# Substitutions in a minibinder against a hydrogenase delta subunit

The target was the delta subunit of coenzyme F420-reducing hydrogenase from Archaeoglobaceae.

Target sequence: MTRILGFACQWCAYKAIDLAGQLKLTYPDSIRIVRVPCSGRVDAELILSAFKEGFDGVFVAGCPENECHYRCGNVYAERRVKILKSMLHSMNIEPTRLEFVGISSSDAPGFVRFARMFHERIEKLGKRW

Starting binder sequence: GLKELIKYLILYFLSVVREELKKFKDEKERNEFLYFIFGDLIFFLRNFSGYAKNKIINKKDFYKTVDKIIELLIKEDSEEAVKEGAEIFLKLLN

Predicted structure:
Amino acid sequence: MTRILGFACQWCAYKAIDLAGQLKLTYPDSIRIVRVPCSGRVDAELILSAFKEGFDGVFVAGCPENECHYRCGNVYAERRVKILKSMLHSMNIEPTRLEFVGISSSDAPGFVRFARMFHERIEKLGKRW
Amino acid sequence: GLKELIKYLILYFLSVVREELKKFKDEKERNEFLYFIFGDLIFFLRNFSGYAKNKIINKKDFYKTVDKIIELLIKEDSEEAVKEGAEIFLKLLN
């Protein structure tokens, strides 16, 4: 069974996910969401621990690039994820198992589209990492 | 051997860092980000590869080493700077 862990920024992506629930927009039940105070606080320990615990995919959902007002914003998170992908690559772990997505607080449909796409990606990759 | 594999990993990491550091406009934000990312690399090396697992790295040596690498990559934007930076970082781990 595919297991996906999503870290969602409380200011943007988590609100969009909560809105998806209110609007009864469904996304795959393989995905577990963890609210974080800031996407910039999602470090290598959190991401690699998720893979070590048997999650097949991990995503970090933060603010869209043009909507970040604070130092803990999506620019750090997106750049960090890019570098962490290089660490995964060096270990022969498919880098696309880790993803960053910018989701504004009102964009519940955008989150659902991402979630479905990411689920299908991880399903195709399988459990081997 | 293991040391050569770790050297390759550090080289690949630094080549990615070399490109990403160019995207920062603020020096303080850049350096804070890089300190954090180099910490991520040390964590990764210890916990997934086992390299330098028992090495004690004090904070002064860490920051001094990272500062030197940052200065090198900014001053000399080249593959040779990446190779030199990797050797500097390897000394911290040994």
């Amino acid at each position: 069974m595919t297991r996906i862990l999503g870290f969602a920024c409380q200011w943007c992506a988590y609100k969009a996910i909560d809105l998806a629930g209110q609007l009864k927009l469904t996304y795959p039940d393989s995905i577990r969401i963890v609210r974080v105070p800031c996407s910039g606080r999602v470090d290598a320990e959190l991401i690699l621990s998720a893979f070590k615990e048997g999650f097949d995919g991990v995503f970090v959902a933060g603010c869209p690039e043009n909507e970040c007002h604070y130092r803990c914003g999506n620019v750090y998170a997106e750049r960090r994820v890019k570098i962490l992908k290089s660490m995964l690559h060096s270990m022969n772990i498919e880098p696309t198992r880790l993803e960053f997505v910018g989701i504004s607080s009102s964009d519940a449909p955008g989150f659902v589209r991402f979630a479905r796409m990411f689920h299908e990606r991880i399903e195709k990759l399988g459990k081997r990492w | 051997g293991l040391k050569e594999l770790i050297k390759y990993l550090i080289l690949y990491f630094l080549s990615v860092v070399r490109e990403e550091l160019k995207k920062f406009k603020d020096e303080k934000e850049r350096n804070e980000f890089l300190y954090f990312i180099f910490g991520d690399l040390i964590f990764f090396l210890r916990n997934f590869s086992g390299y330098a697992k028992n090495k004690i790295i004090n904070k002064k040596d860490f920051y001094k080493t990272v500062d030197k690498i940052i200065e090198l990559l900014i001053k000399e934007d080249s593959e040779e700077a990446v190779k030199e930076g990797a050797e500097i970082f390897l000394k911290l781990l040994n």

Every structure came from computation rather than measurement, as did every verdict on whether a substitution strengthened, weakened or maintained binding.

## Tyr12→Phe and Glu29→Val

The first mutant combined Tyr12→Phe in the binder's first helix with Glu29→Val in its second, and it scored about level with the starting design. Without the hydroxyl, residue 12 still lay against the target's Ser86 but no longer reached His89. Valine met the target's Tyr76, as glutamate had. The starting design remained the current lead.

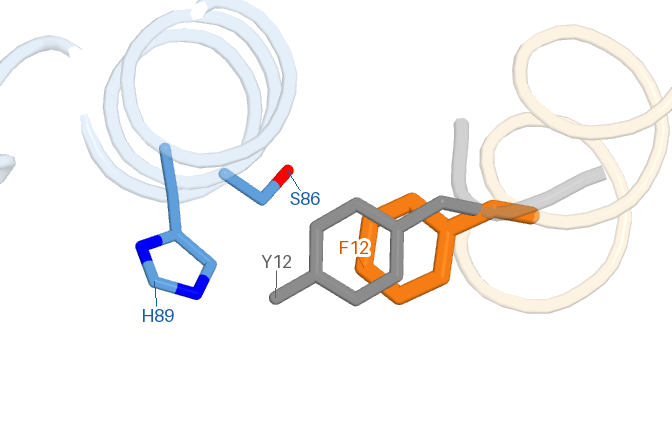
Tyr12→Phe is shown with the old side chain in gray, the new one in orange, and the target's Ser86 and His89 in blue. Each close-up shows one of several predicted models, with close polar atoms joined by dashes; the text follows the consensus of the predictions, so the two can differ.

## Glu20→Lys

Glu20→Lys, in the first helix, was predicted to diminish binding. Glutamate had rested against the target's Ile83 and formed a salt bridge with its Lys82. The mutant could not be placed reliably, but setting one positive charge beside another was a plausible cause.

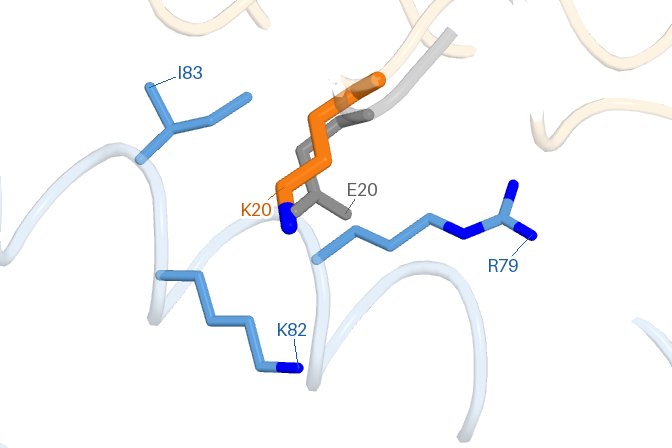
Glu20→Lys is shown with the target's Arg79, Lys82 and Ile83.

## Asp40→Glu

With Asp40→Glu in the second helix, the design was less likely to bind, by the model. Aspartate had made a salt bridge to the target's Arg80, hydrogen-bonded to the Ala44 backbone and touched Leu84. No dependable structure emerged for the mutant. Since the charge was unchanged, suspicion fell on glutamate's extra length.

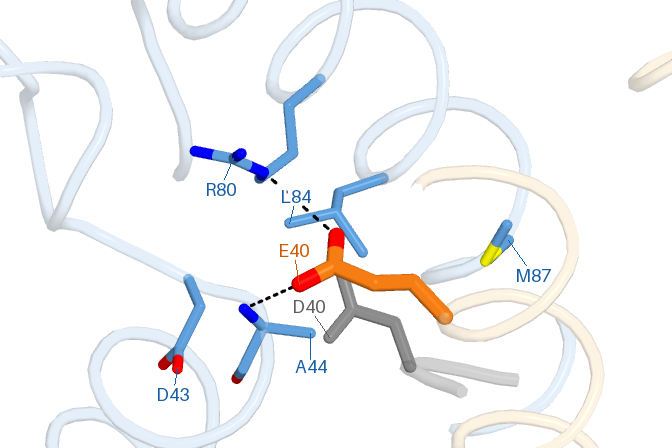
Asp40→Glu appears among the target's Ala44, Arg80 and Leu84.

## Glu29→Pro

Glu29→Pro left predicted binding essentially unchanged and was not adopted. Proline took over glutamate's contact with the target's Tyr76. It often disrupts helices, but was apparently tolerated here.

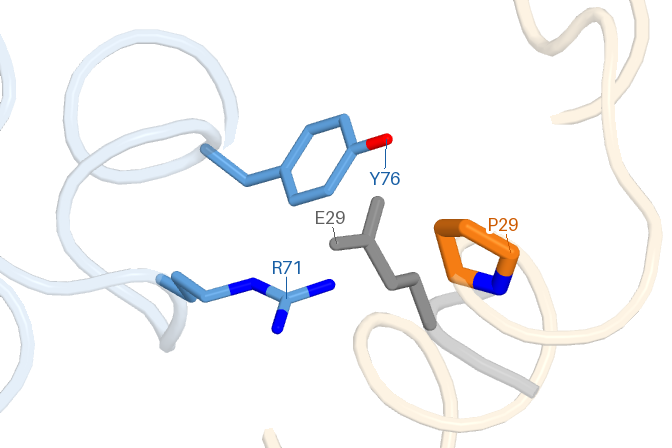
Glu29→Pro is drawn with the target's Arg71 and Tyr76.

## Val17→Tyr

The Val17→Tyr mutant scored below the current lead. This first-helix valine had only grazed the target's Ile83. Perhaps there was no room for an aromatic ring, though the mutant's placement was too uncertain to tell.

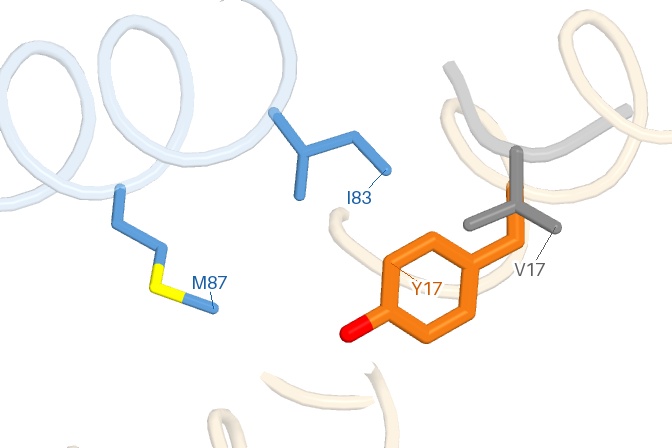
Val17→Tyr is shown with the target's Ile83 and Met87.

## Lys23→Gly

Lys23→Gly, at the end of the first helix, scored on a par with the current lead, which stood. Residue 23 hydrogen-bonded to the target's Arg79 through its backbone, so glycine could do the same. Removing a positive charge near the target's Lys82 brought no evident benefit.

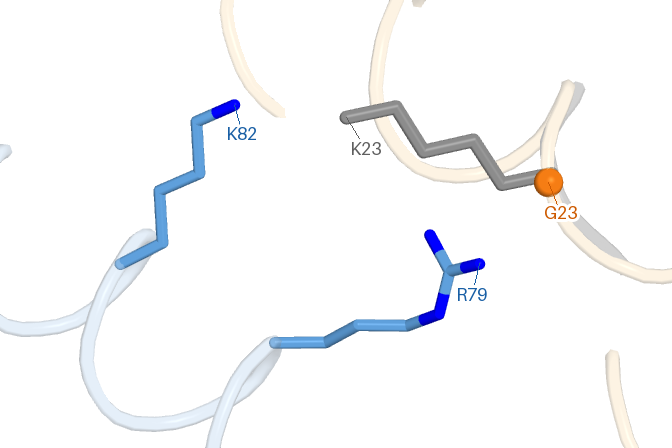
Lys23→Gly appears alongside the target's Arg79 and Lys82.

## Leu9→Thr

Leu9→Thr, also in the first helix, was predicted to boost binding. Leucine had simply leaned on the target's Ser90, whereas threonine added a hydrogen bond to it. A small polar side chain probably suited that serine better. Elsewhere, the binder's Tyr8, Phe43 and Phe48 picked up the target's Ser90, Leu48 and Ile93, respectively, although its Asp40 lost some contacts. This mutant became the current lead.

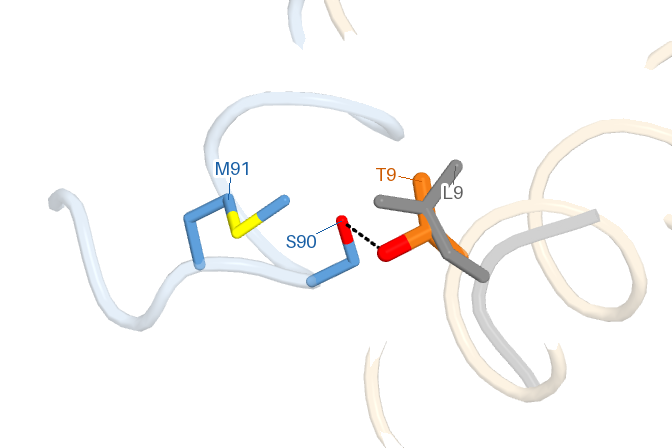
Leu9→Thr is shown with the target's Ser90 and Met91.

## Tyr8→Lys

Next door, Tyr8→Lys made the design more likely to bind, by the model. Both side chains lay against the target's Ser90, so the direct contact explained little. Neighboring shifts may have mattered: the binder's Thr9 now reached the target's Met87, and its Tyr12 settled against Ser90. Lys8 was carried forward with Thr9.

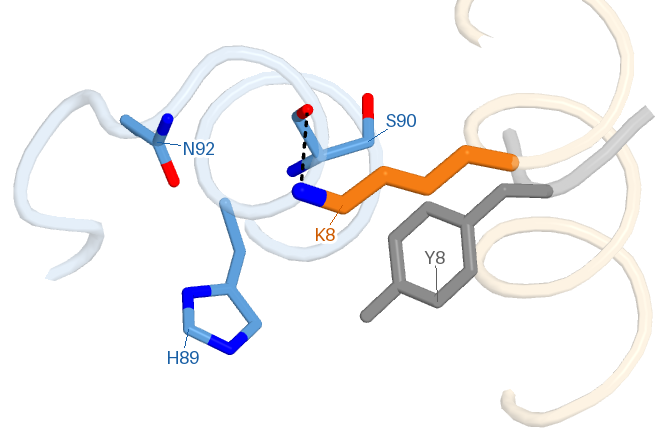
Tyr8→Lys is drawn with the target's His89, Ser90 and Asn92.

## Asp40→Gln

Asp40→Gln scored far below the current lead. Glutamine kept contact with the target's Ala44 and gained a hydrogen bond to its backbone, but the salt bridge to the target's Arg80 disappeared. Charge was unlikely to be the whole story, since glutamate had also fared poorly. Both replacements were longer than aspartate, which suggested limited room.

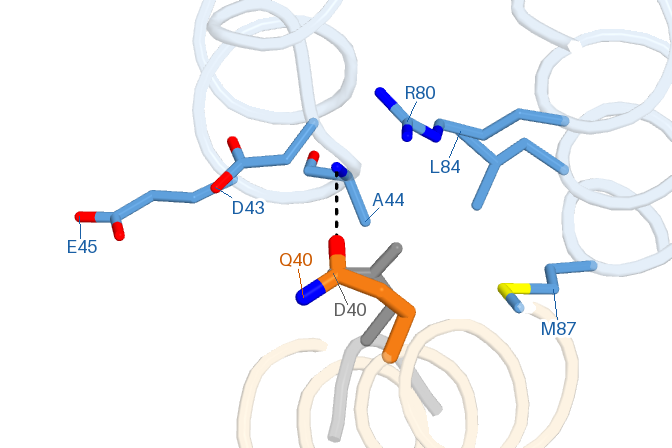
Asp40→Gln appears among the target's Asp43, Ala44, Arg80 and Leu84.

## Phe24→Trp and Phe44→Tyr

Together, Phe24→Trp in the binder's loop and Phe44→Tyr in its second helix were predicted to diminish binding sharply. Tryptophan retained the target's Tyr76 and Arg79 and added Val75. Tyrosine sat, as phenylalanine had, among the target's Leu48, Met87 and Met91. Burying a hydroxyl in that oily patch could have been costly, but neither substitution was tested alone.

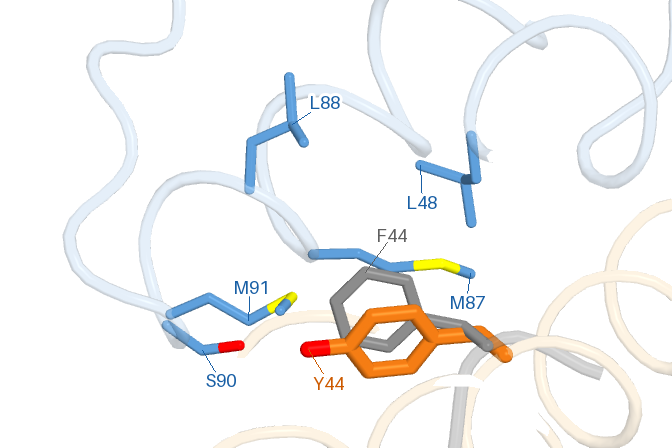
Phe44→Tyr is shown with the target's Leu48, Met87, Leu88 and Met91.

## Phe43→Pro and Phe44→Asp

The mutant pairing Phe43→Pro with Phe44→Asp was far less likely to bind, by the model. Between them, the rings had covered the target's Glu45, Leu48, Met87 and Met91, and without them no trustworthy complex was obtained. Proline may have distorted the second helix, while aspartate would have presented a charge to a hydrophobic surface. Their effects could not be separated.

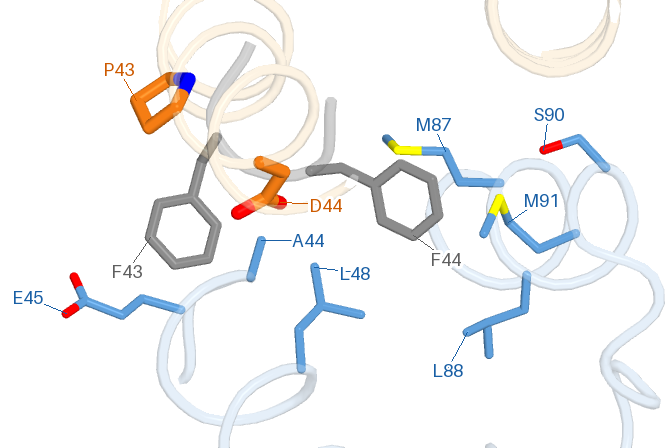
Phe43→Pro and Phe44→Asp are overlaid on the earlier design's pose, with the target's Glu45, Leu48, Met87 and Met91.

## Lys23→Glu

Lys23→Glu made no appreciable difference to predicted binding, and lysine stayed. Reversing the charge near the target's Lys82 might have been expected to help. However, the hydrogen bond to the target's Arg79 again ran through the binder's backbone, suggesting that the side chain mattered little.

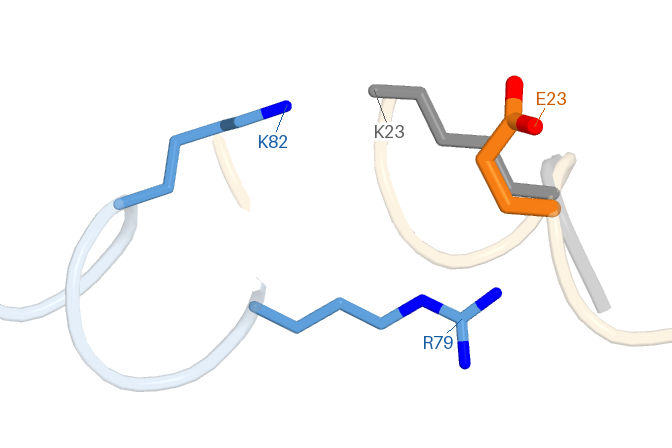
Lys23→Glu is drawn with the target's Arg79 and Lys82.

## Thr9→His and Phe43→Trp

Combining Thr9→His with Phe43→Trp gave a mutant that scored far below the current lead. Histidine preserved a hydrogen bond to the target's Ser90 but lost Met87, and the binder's Lys8 and Tyr12 both slipped off Ser90. Tryptophan added the target's Ala44 to the existing Glu45 and Leu48 contacts. Extra bulk at either position might have disturbed the fit.

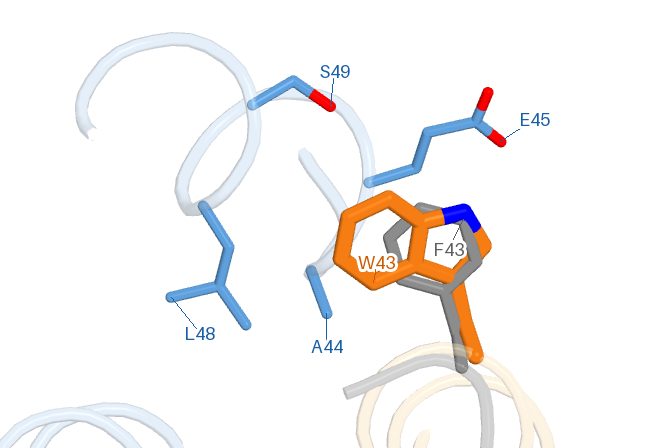
Phe43→Trp appears with the target's Ala44, Glu45, Leu48 and Ser49.

## Phe36→Glu

Phe36→Glu, in the second helix, scored above the current lead and was kept. The contacts offered no clear reason: both side chains merely brushed the target's Arg80, and the binder's Asp40 lost its salt bridge to that arginine. Possibly an acid suited the positive neighborhood better than a ring. Farther along, the binder's Asn47 came to touch the target's Lys52.

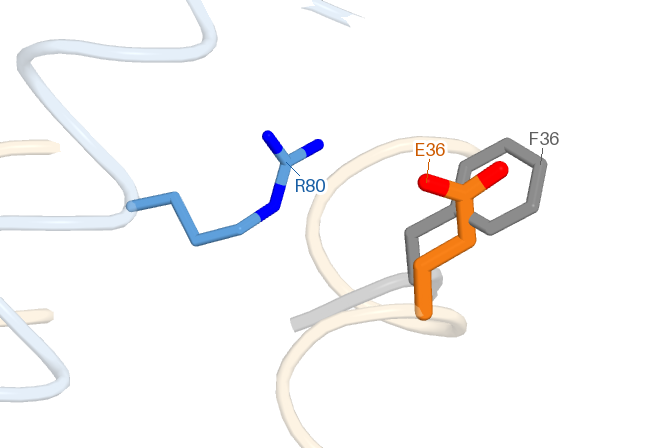
Phe36→Glu is shown with the target's Arg80.

## Lys23→Glu, alongside Glu36

Tried with Glu36 in place, Lys23→Glu scored about the same as the current lead and was not retained. This time the backbone hydrogen bond to the target's Arg79 faded to a glancing contact, while the binder's Asp40 regained its salt bridge to Arg80.

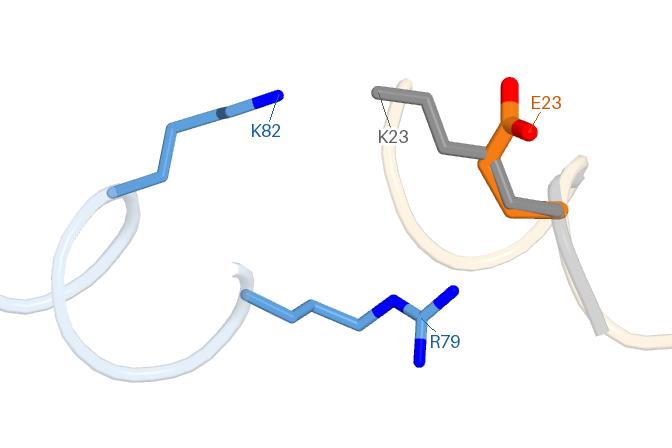
Lys23→Glu appears alongside the target's Arg79 and Lys82.

## Val16→Glu

Val16→Glu, in the first helix, left the design about as likely to bind, by the model. Like valine, glutamate lay against the target's Lys82, Ile83 and Ser86, and it formed no salt bridge with the lysine. Its carbon chain presumably supplied similar packing. Valine stayed.

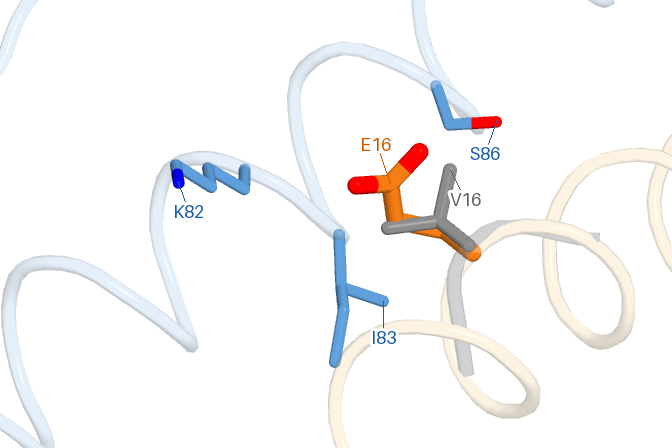
Val16→Glu is drawn with the target's Lys82, Ile83 and Ser86.

## Asp40→Gly and Phe48→Tyr

Asp40→Gly and Phe48→Tyr, both in the second helix, were jointly predicted to boost binding. Where aspartate had pressed against the target's Ala44, glycine only skimmed Ala44 and Leu48. Tyrosine kept phenylalanine's contacts with the target's Leu48, Lys52 and Ile93, reached Trp129, and hydrogen-bonded to the Leu48 backbone. Either the new bond or reduced crowding at position 40 could have helped. Both substitutions entered the current lead.

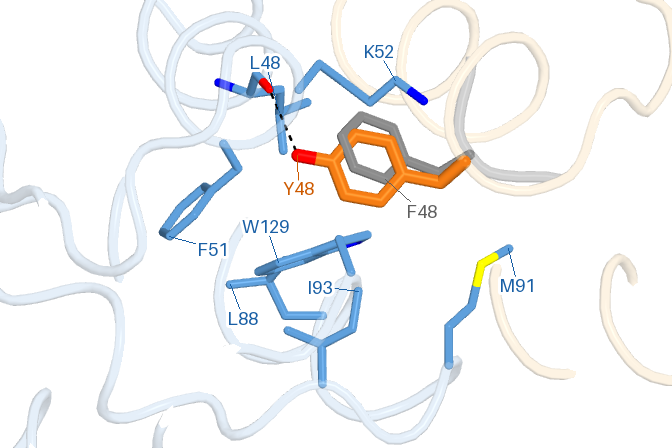
Phe48→Tyr is shown with the target's Leu48, Lys52, Ile93 and Trp129.

## The design with Tyr8→Lys, Leu9→Thr, Phe36→Glu, Asp40→Gly and Phe48→Tyr

That mutant was the best overall, scoring far above the starting design with a confidently predicted interface. Its Glu36 now made a salt bridge to the target's Arg80 and a hydrogen bond to the Ala44 backbone, the bonds originally supplied by Asp40.

Final binder sequence: GLKELIKKTILYFLSVVREELKKFKDEKERNEFLYEIFGGLIFFLRNYSGYAKNKIINKKDFYKTVDKIIELLIKEDSEEAVKEGAEIFLKLLN

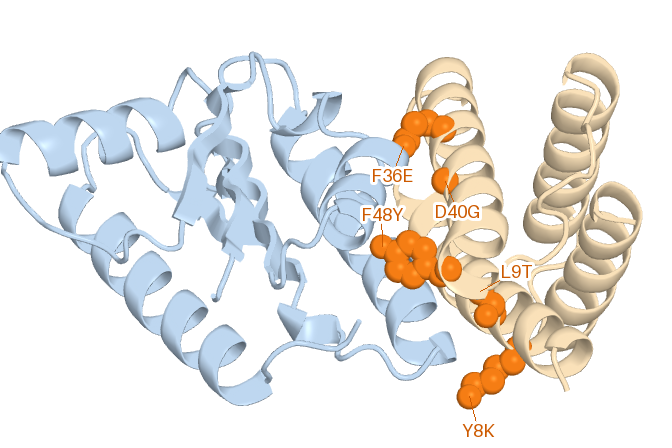
The final complex is shown with the target in pale blue, the binder in pale orange, and side chains that differ from the start as orange spheres.

## What this target wanted from a binder

The predictions favored a hydrophobic center. The binder's Phe13, Phe33, Ile37 and Leu41 covered the target helix around Ile83 and Met87, while its Phe43 and Phe44 extended that cover to Leu48 and Met91. In the binder's loop, Phe24 rested on the target's Tyr76 and Arg79.

Around that center, they favored matched polar groups: acids at binder positions 20 and 36 facing the target's Arg79, Arg80 and Lys82, and a small hydrogen-bonding residue at 9, with lysine at 8, facing its Ser90. Tyrosine at 48 and glycine at 40 were supported only as a pair. Binder positions 12, 16, 23 and 29 tolerated the replacements tried, without gain.

They argued against a positive charge at binder position 20, a large ring at 17, and side chains longer than aspartate at 40. Replacing Phe43 or Phe44, or enlarging residue 9 or 24, also looked risky, although that evidence came only from paired substitutions.